# Fitting a nanobody to a bacterial KTSC domain-containing protein

The site on this bacterial KTSC domain-containing protein posed a mixed chemical problem. A polar, acidic loop ran into a strand where charged and hydrophobic side chains alternated, so a binder had to cover nonpolar surface while satisfying the polar groups beside it.

Target sequence: MIKRKQIESSILNSIGYDSESEILEIELKKPKQVRQYYNFSKDTWKEFEDTDSKGLYFLKYIKDQYDELRFAKR

Starting nanobody: EVQLVESGGGLVQPGGSLRLSCAASGFTISEGIMSWVRQAPGKGLEWIGRIFPRGTKKYNPSLESLVTISRDNSKNTLYLQMNSLRAEDTATYYCARLSPVLVLSPLEGLAYWGQGTTVTVSS

Backbone model:
């Protein structure tokens, strides 16, 4: 189970990361959906976590860039 | 139309190895999340694993040391390599394509299935 923290973003509700499995988990606001991204490196997570706009970072560097699963709900 | 056709099943001795094939048509196999599932006689479905479009592989932890999933995109074909086979590995083996959005479990959301290929492990 990946623990997520809520964030301030127009498109993302919460983000979480598990460094052992290298899984990024993101909760989207629209559509209301949880996505897991695989082979997401710890270095990239640190960059994502430190960025000023998580939403823009997601759209530019994460969306459609990784193998992923999409879940209709958590 | 989407079709999946498994092959390569048969009789194999305990300790043996076998490679199953799943030929896909109606879609490009590397664009989908492809899974292997098996059903032993009189038992429920057991998820074996999946391969993602960019090559990530995930396995049922109980089977991970015994199986390898691969694909050959030029042949539009998915493979399941099985090693050190035991009598309990006797089953019908299916390939399936995962729906774009899941509700819960690895077995839920498998939208397109093949007819299966039967593997019998026996002396």
């Amino acid at each position: 189970m990946i623990k997520r923290k809520q964030i301030e973003s127009s498109i993302l509700n919460s983000i979480g990361y598990d460094s052992e499995s290298e899984i990024l988990e993101i909760e989207l606001k629209k559509p209301k959906q949880v996505r897991q991204y695989y082979n997401f490196s710890k270095d990239t997570w640190k960059e994502f976590e430190d960025t000023d706009s998580k939403g823009l970072y997601f759209l530019k560097y994460i969306k459609d860039q990784y193998d992923e699963l999409r879940f209709a709900k958590r | 139309e989407v079709q999946l056709v498994e092959s390569g099943g048969g009789l194999v001795q305990p300790g043996g190895s076998l490679r199953l094939s799943c030929a896909a048509s109606g879609f490009t196999i590397s664009e989908g999340i492809m899974s292997w599932v098996r059903q032993a006689p009189g038992k429920g479905l057991e998820w074996i694993g999946r391969i993602f479009p960019r090559g990530t592989k995930k396995y049922n932890p109980s089977l991970e040391s015994l199986v390898t999933i691969s694909r050959d995109n030029s042949k539009n074909t998915l493979y399941l390599q099985m090693n050190s086979l035991r009598a309990e590995d006797t089953a019908t083996y299916y390939c399936a394509r995962l729906s774009p959005v899941l509700v819960l479990s690895p077995l839920e959301g498998l939208a397109y299935w093949g007819q299966g290929t039967t593997v019998t492990v026996s002396s």

All structures, and every gain, loss or tie in binding, were computed rather than measured. Numbering is sequential along each chain and follows no antibody scheme. Residues belong to the nanobody unless assigned to the target.

## Round 1: F52W, R54E, G55L, L98I

Under these mutations, predicted affinity fell far below that of the starting design, and no reliable pose emerged. In CDR2, F52 had rested against target Y38 and D67–L69, while R54 hydrogen-bonded to the backbone of target D64. Glutamate may have been repelled by that acidic loop, but its effect could not be separated from the others.

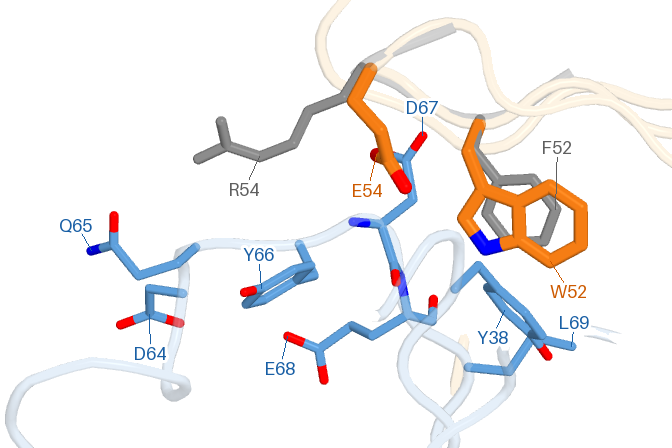
F52W and R54E overlaid on the earlier pose, with old side chains gray, new ones orange, and target Y38 and D64–L69 blue. Dashes in these pictures mark polar contacts in a single prediction; the description keeps to bonds found in a majority of the models.

## Round 2: I33L, R50Q, R54G, P100N

This set left the nanobody a much weaker predicted binder, with no settled position on the target. I33, R50 and P100 had only grazed the site, whereas R54 had lain along target Q65–D67. Losing the arginine side chain was therefore a plausible, unproven cause.

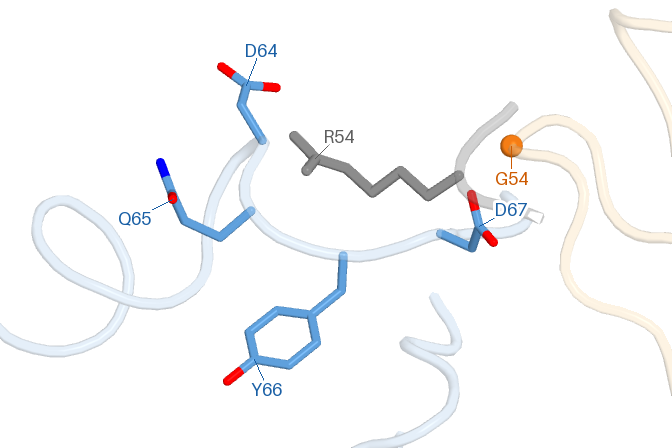
R54G beside target D64–D67.

## Round 3: P100G, L102Q, L104D, E108D

These CDR3 mutations seemed to enhance predicted affinity, and all were carried forward. Q102 kept the backbone hydrogen bonds to target R70 and A72 but gave up leucine's packing against target L69. D104 came just within reach of target K73, perhaps adding some charge attraction, while G100 and D108 made no lasting contact. The contacts did not clearly explain the gain.

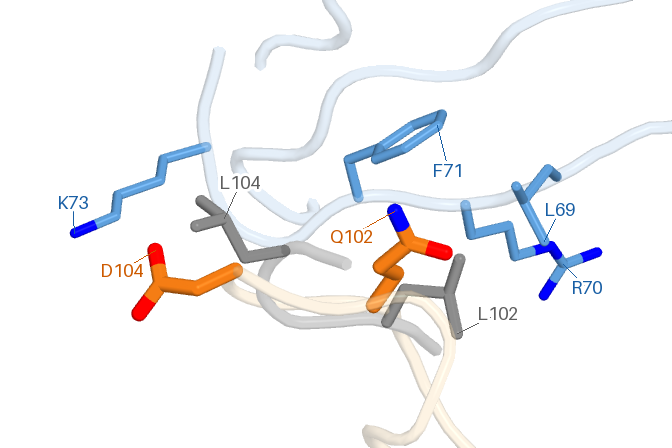
L102Q and L104D with target L69, R70, F71 and K73.

## Round 4: Q102L

Versus the best design so far, Q102L was predicted to bind better. The restored leucine again reached target L69 as well as F71, with the backbone bonds unchanged. A nonpolar side chain probably suited these hydrophobic neighbors better than an amide, implying that the previous gain had come despite L102Q. Leucine was kept alongside G100, D104 and D108.

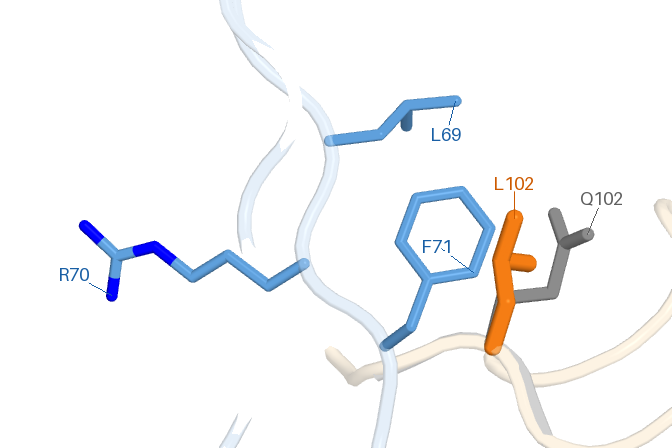
Q102L with target L69, R70 and F71.

## Round 5: P53K, K58V, L102I, V103Y

The predicted effect of this combination on binding was unfavorable. V58 and I102 preserved their predecessors' contacts, K53 added a backbone hydrogen bond to target D67, and Y103 settled against target A72. Nothing in these contacts accounted for the decline, and the set was dropped.

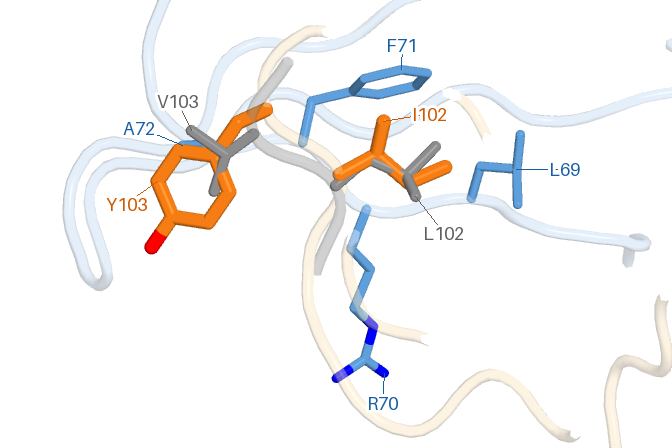
L102I and V103Y along target L69–A72.

## Round 6: T56Y

The modelled affinity conferred by T56Y roughly equaled that of the best design so far. Tyrosine gave up threonine's side-chain hydrogen bonds to target N39 and D67, but kept the backbone bond and lay against target Y38, N39 and D67. K58 lost its contact with target Y38. The ring's broader surface may have offset these losses, but without a gain, threonine stayed.

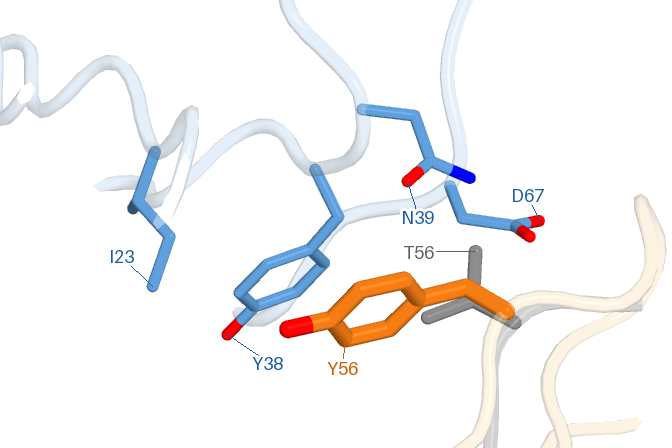
T56Y among target I23, Y38, N39 and D67.

## Round 7: F52Y, T56E, L98T, V101A

With these mutations, computed affinity dropped steeply, and the complex could not be modelled with confidence. T56E put a carboxylate where threonine had bonded to the acidic target D67, F52Y added a hydroxyl to a packed ring, and V101A trimmed a side chain that had covered target R70–A72. Any of these could have contributed.

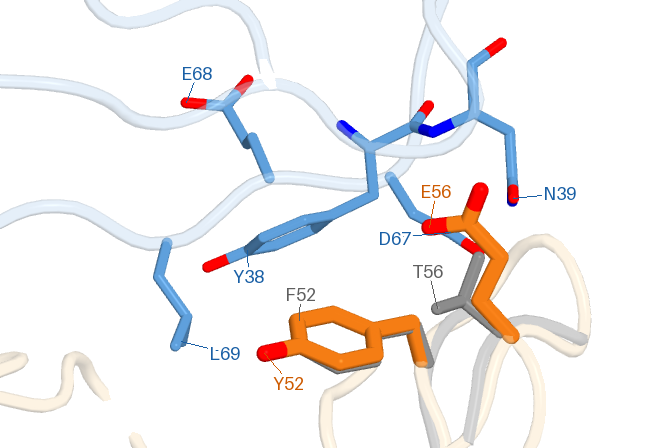
F52Y and T56E overlaid on the earlier pose, near target Y38, N39 and D67–L69.

## Round 8: L102F

L102F made the nanobody a weaker predicted binder. Phenylalanine still met target L69 and F71 and kept the backbone bonds, so no lost contact explained the result. Hydrophobicity alone was apparently insufficient, and the large, rigid ring may have fitted less comfortably than leucine.

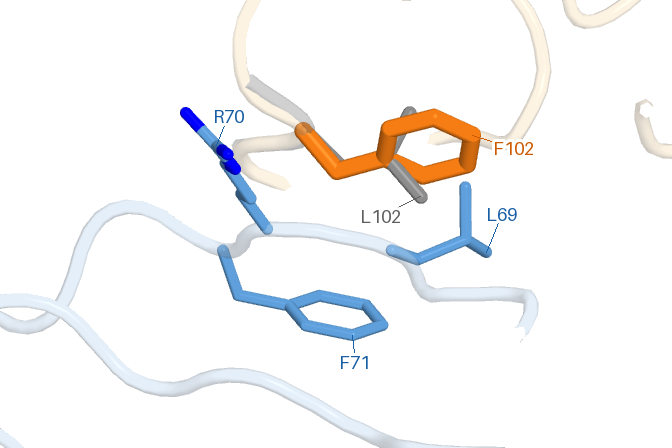
L102F against target L69, R70 and F71.

## Round 9: F52H, R54N, G55A, V103I

These mutations appeared to diminish predicted affinity greatly, leaving no dependable pose. Histidine offered a more polar ring where F52 had met target Y38 and L69, and asparagine lacked the reach and charge of R54 beside the acidic loop. Both were reasonable suspects, though neither was tested alone.

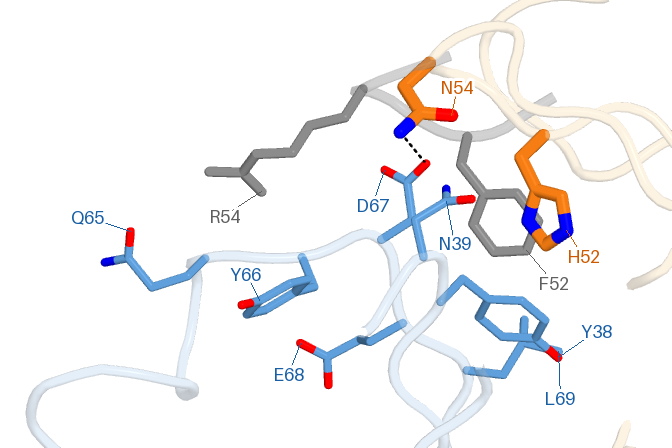
R54N and F52H with target Y38, N39 and Q65–L69.

## Round 10: F52R

Compared with the best design so far, F52R was predicted to bind far worse. This mutation alone was enough to leave the binding geometry unresolved. Phenylalanine had bridged target Y38 and D67–L69, and a flexible, charged side chain presumably could not replace its nonpolar face, even with acidic partners nearby.

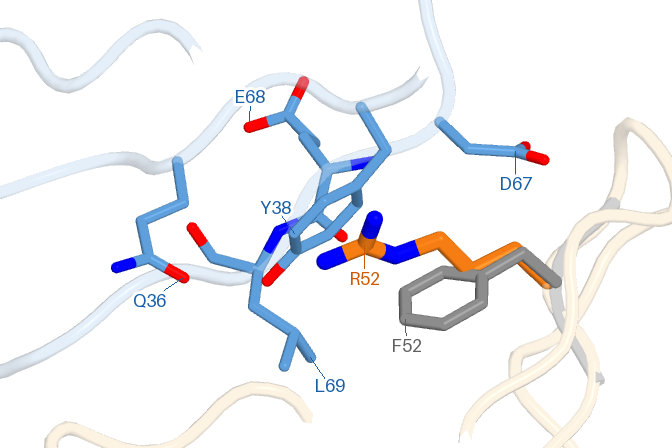
F52R overlaid on the earlier pose, near target Q36, Y38 and D67–L69.

## Round 11: F52L, R54E, G55R, V101E

The computed effect of this set was strongly unfavorable, and no credible pose remained. R54E again reversed a charge near target D64 and D67, while G55R added bulk where the backbone had bonded to target D67. Because the packing residues F52 and V101 also changed, the cause stayed uncertain.

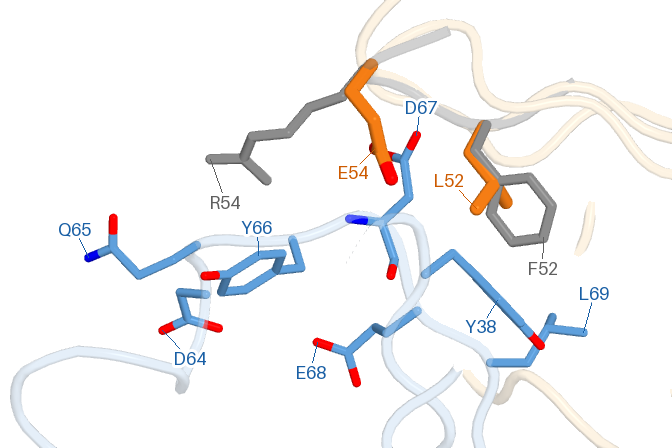
R54E and F52L overlaid on the earlier pose, near target Y38 and D64–L69.

## Round 12: F52Y, R54K, G55E, L98I

The affinity expected from these mutations trailed that of the best design so far by a wide margin, with no trustworthy pose. Lysine preserved the charge of R54 but not its hydrogen-bonding geometry. G55E, the least conservative change, brought an acid close to target D67 and may have caused repulsion or crowding.

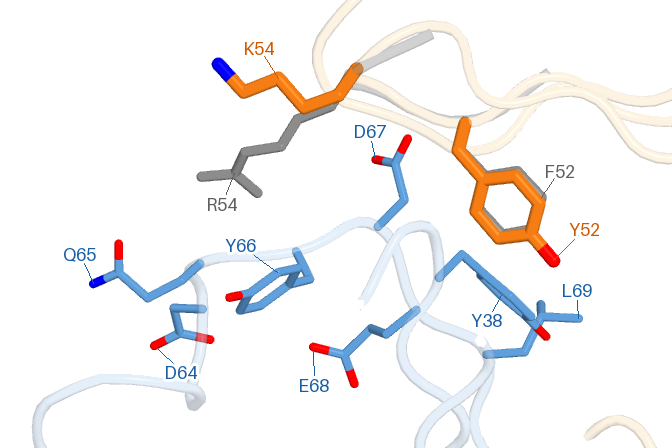
R54K and F52Y overlaid on the earlier pose, near target Y38 and D64–L69.

## Round 13: G55N, T56V, V101T, V103W

Under this combination, predicted affinity went down. N55 lost glycine's backbone bond to target D67, and V56, lacking a hydroxyl, lost the side-chain bonds to target N39 and D67. F52 also slipped off target E68. Since T101 kept valine's contacts and W103 only skimmed the surface, a loosened CDR2 was the likelier explanation.

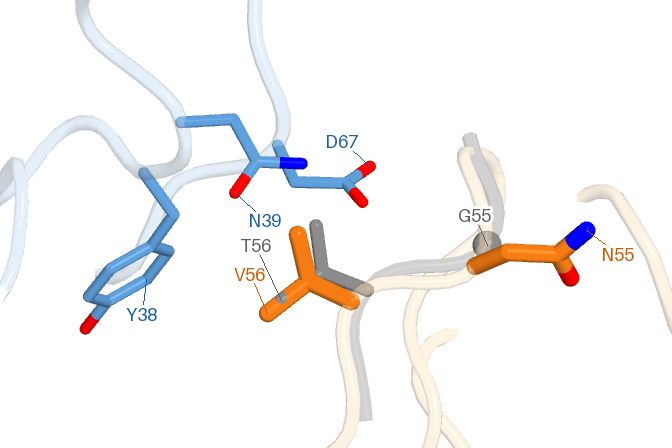
T56V and G55N beside target Y38, N39 and D67.

## Round 14: P53G, G55T, T56A, K58Q

These mutations left a far weaker binder in the prediction. Q58 gained a hydrogen bond to target Y38, but A56 lost threonine's side-chain bonds and its packing on that tyrosine. The unmutated R54 also let go of target D64–Y66, suggesting that its neighbors had helped to position it.

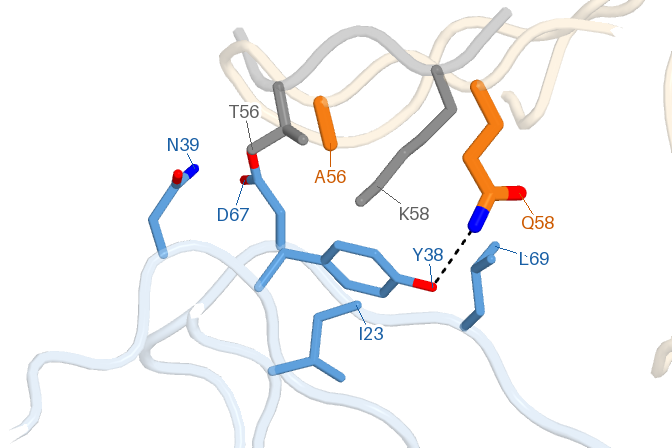
T56A and K58Q with target I23, Y38, N39, D67 and L69.

## Round 15: T56N

T56N seemed to reduce modelled affinity sharply. Asparagine still bonded to target D67 but no longer to target N39. G55 lost its bond to target D67 and F52 its contact with target E68, although R50 and R54 gained contacts. Because tyrosine had been tolerated without the bond to target N39, a shift in the seating of CDR2 was a better explanation than that bond alone.

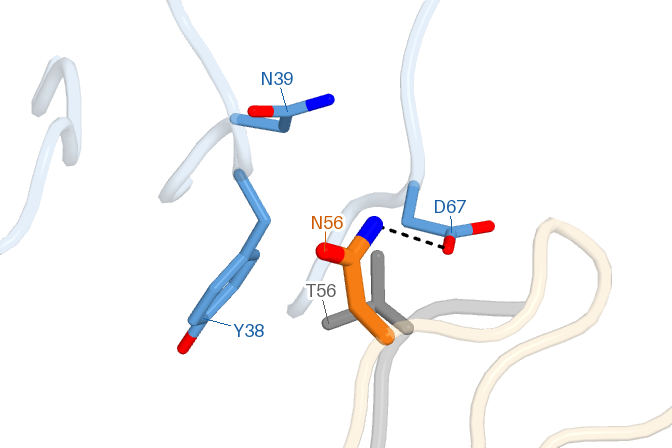
T56N beside target Y38, N39 and D67.

## Round 16: G32S, K58V, S99T, L102I

Against the best design so far, this variant was predicted to bind about equally well, and it was not adopted. I102 reproduced leucine's contacts, V58 merely brushed target Y38, and S32 and T99 stayed off the interface. K58V and L102I thus looked tolerable, shifting suspicion for round 5 toward P53K or V103Y.

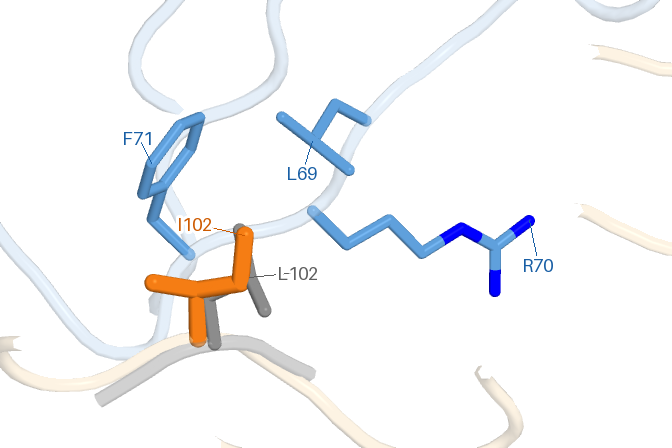
L102I against target L69, R70 and F71.

## Round 17: K58A, L98D, L102I, G109A

The predicted effect of these mutations was essentially neutral, and none was retained. A58 no longer reached target Y38, suggesting that this contact was dispensable. In CDR3, I102 lost target L69 and V101 lost target R70 and F71. A new backbone bond from G100 to target R70, with packing by R50 on target L69 and V103 on target K73, may have compensated.

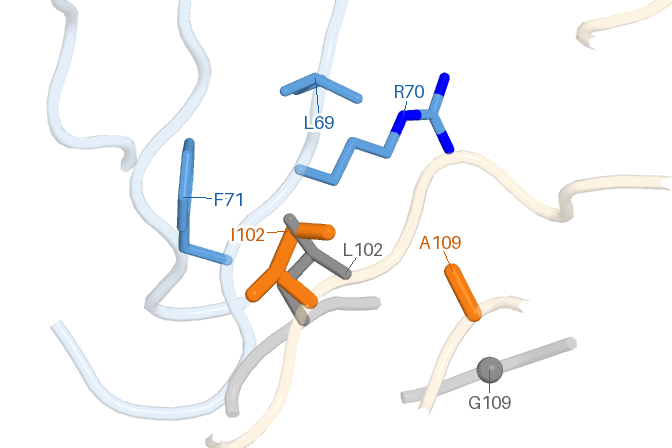
L102I and G109A with target L69, R70 and F71.

## Round 18: S99T, V101I, V103Y, G109N

The computed affinity of this variant exceeded that of the best design so far, and all its mutations were kept. Y103 rested on target A72, which valine had scarcely reached, while I101 held target R70 and A72 but not F71. T99 and N109 made no steady contact. The tyrosine's packing may have helped, but it had also appeared in the weaker variant of round 5, so no single mutation could be credited.

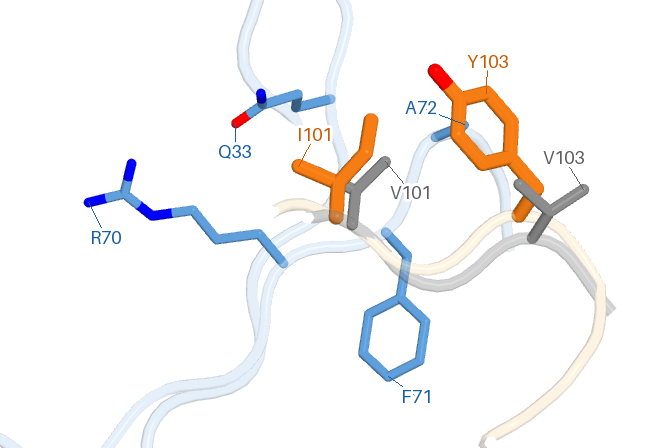
V101I and V103Y near target Q33 and R70–A72.

## Round 19: F52L, P53Y, T56Y, K58W

With these mutations, predicted affinity fell below that of the round 18 design. L52 kept contact with target Y38, D67 and L69 but lost target E68, and Y56 again traded side-chain hydrogen bonds for packing. W58 reached target I23 and Y53 bonded through its backbone to target D67, yet these additions apparently did not offset the other changes.

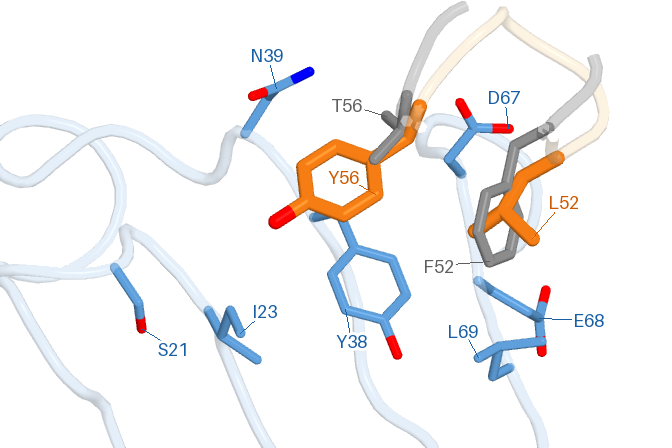
T56Y and F52L among target I23, Y38, N39 and D67–L69.

## The resulting design: S99T, P100G, V101I, V103Y, L104D, E108D, G109N

The round 18 design was the best overall. It had a confidently modelled interface and was predicted to bind far better than the starting nanobody, from which it differed only in CDR3.

Final sequence: EVQLVESGGGLVQPGGSLRLSCAASGFTISEGIMSWVRQAPGKGLEWIGRIFPRGTKKYNPSLESLVTISRDNSKNTLYLQMNSLRAEDTATYYCARLTGILYDSPLDNLAYWGQGTTVTVSS

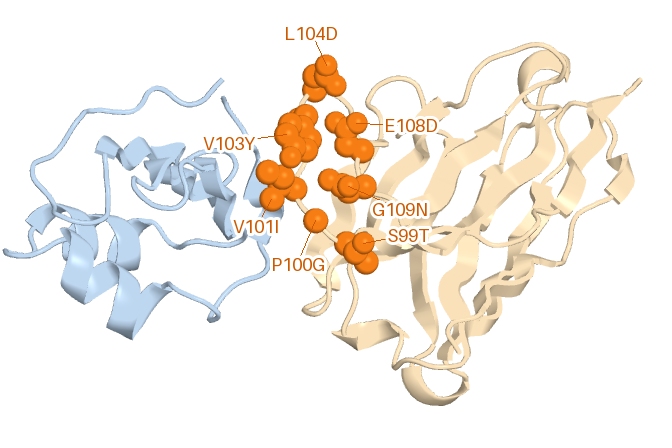
The final complex, with the target pale blue, the nanobody pale orange, and side chains that differ from the start as orange spheres.

## What the target asked of a binder

In CDR2, the predictions favored the original residues: a nonpolar F52 against target Y38 and L69, a long, cationic R54 along the acidic loop, and compact G55 and T56 hydrogen-bonded to target D67. The evidence was firmest at position 52 and at position 56, which also accepted tyrosine. R54 and G55 were changed only in combinations, and position 58 was comparatively permissive.

In CDR3, they favored backbone pairing with target R70 and A72, supported by an aliphatic side chain at position 102. Leucine served well there, and isoleucine was tolerated in combinations. I101 and Y103 supplied the flanking packing, although they, like G100 and D104, were favored only as parts of sets.

The predictions argued against arginine at position 52, asparagine at 56, and glutamine or phenylalanine at 102. More tentatively, they discouraged acidic side chains at positions 54–56, facing the target's own acidic loop.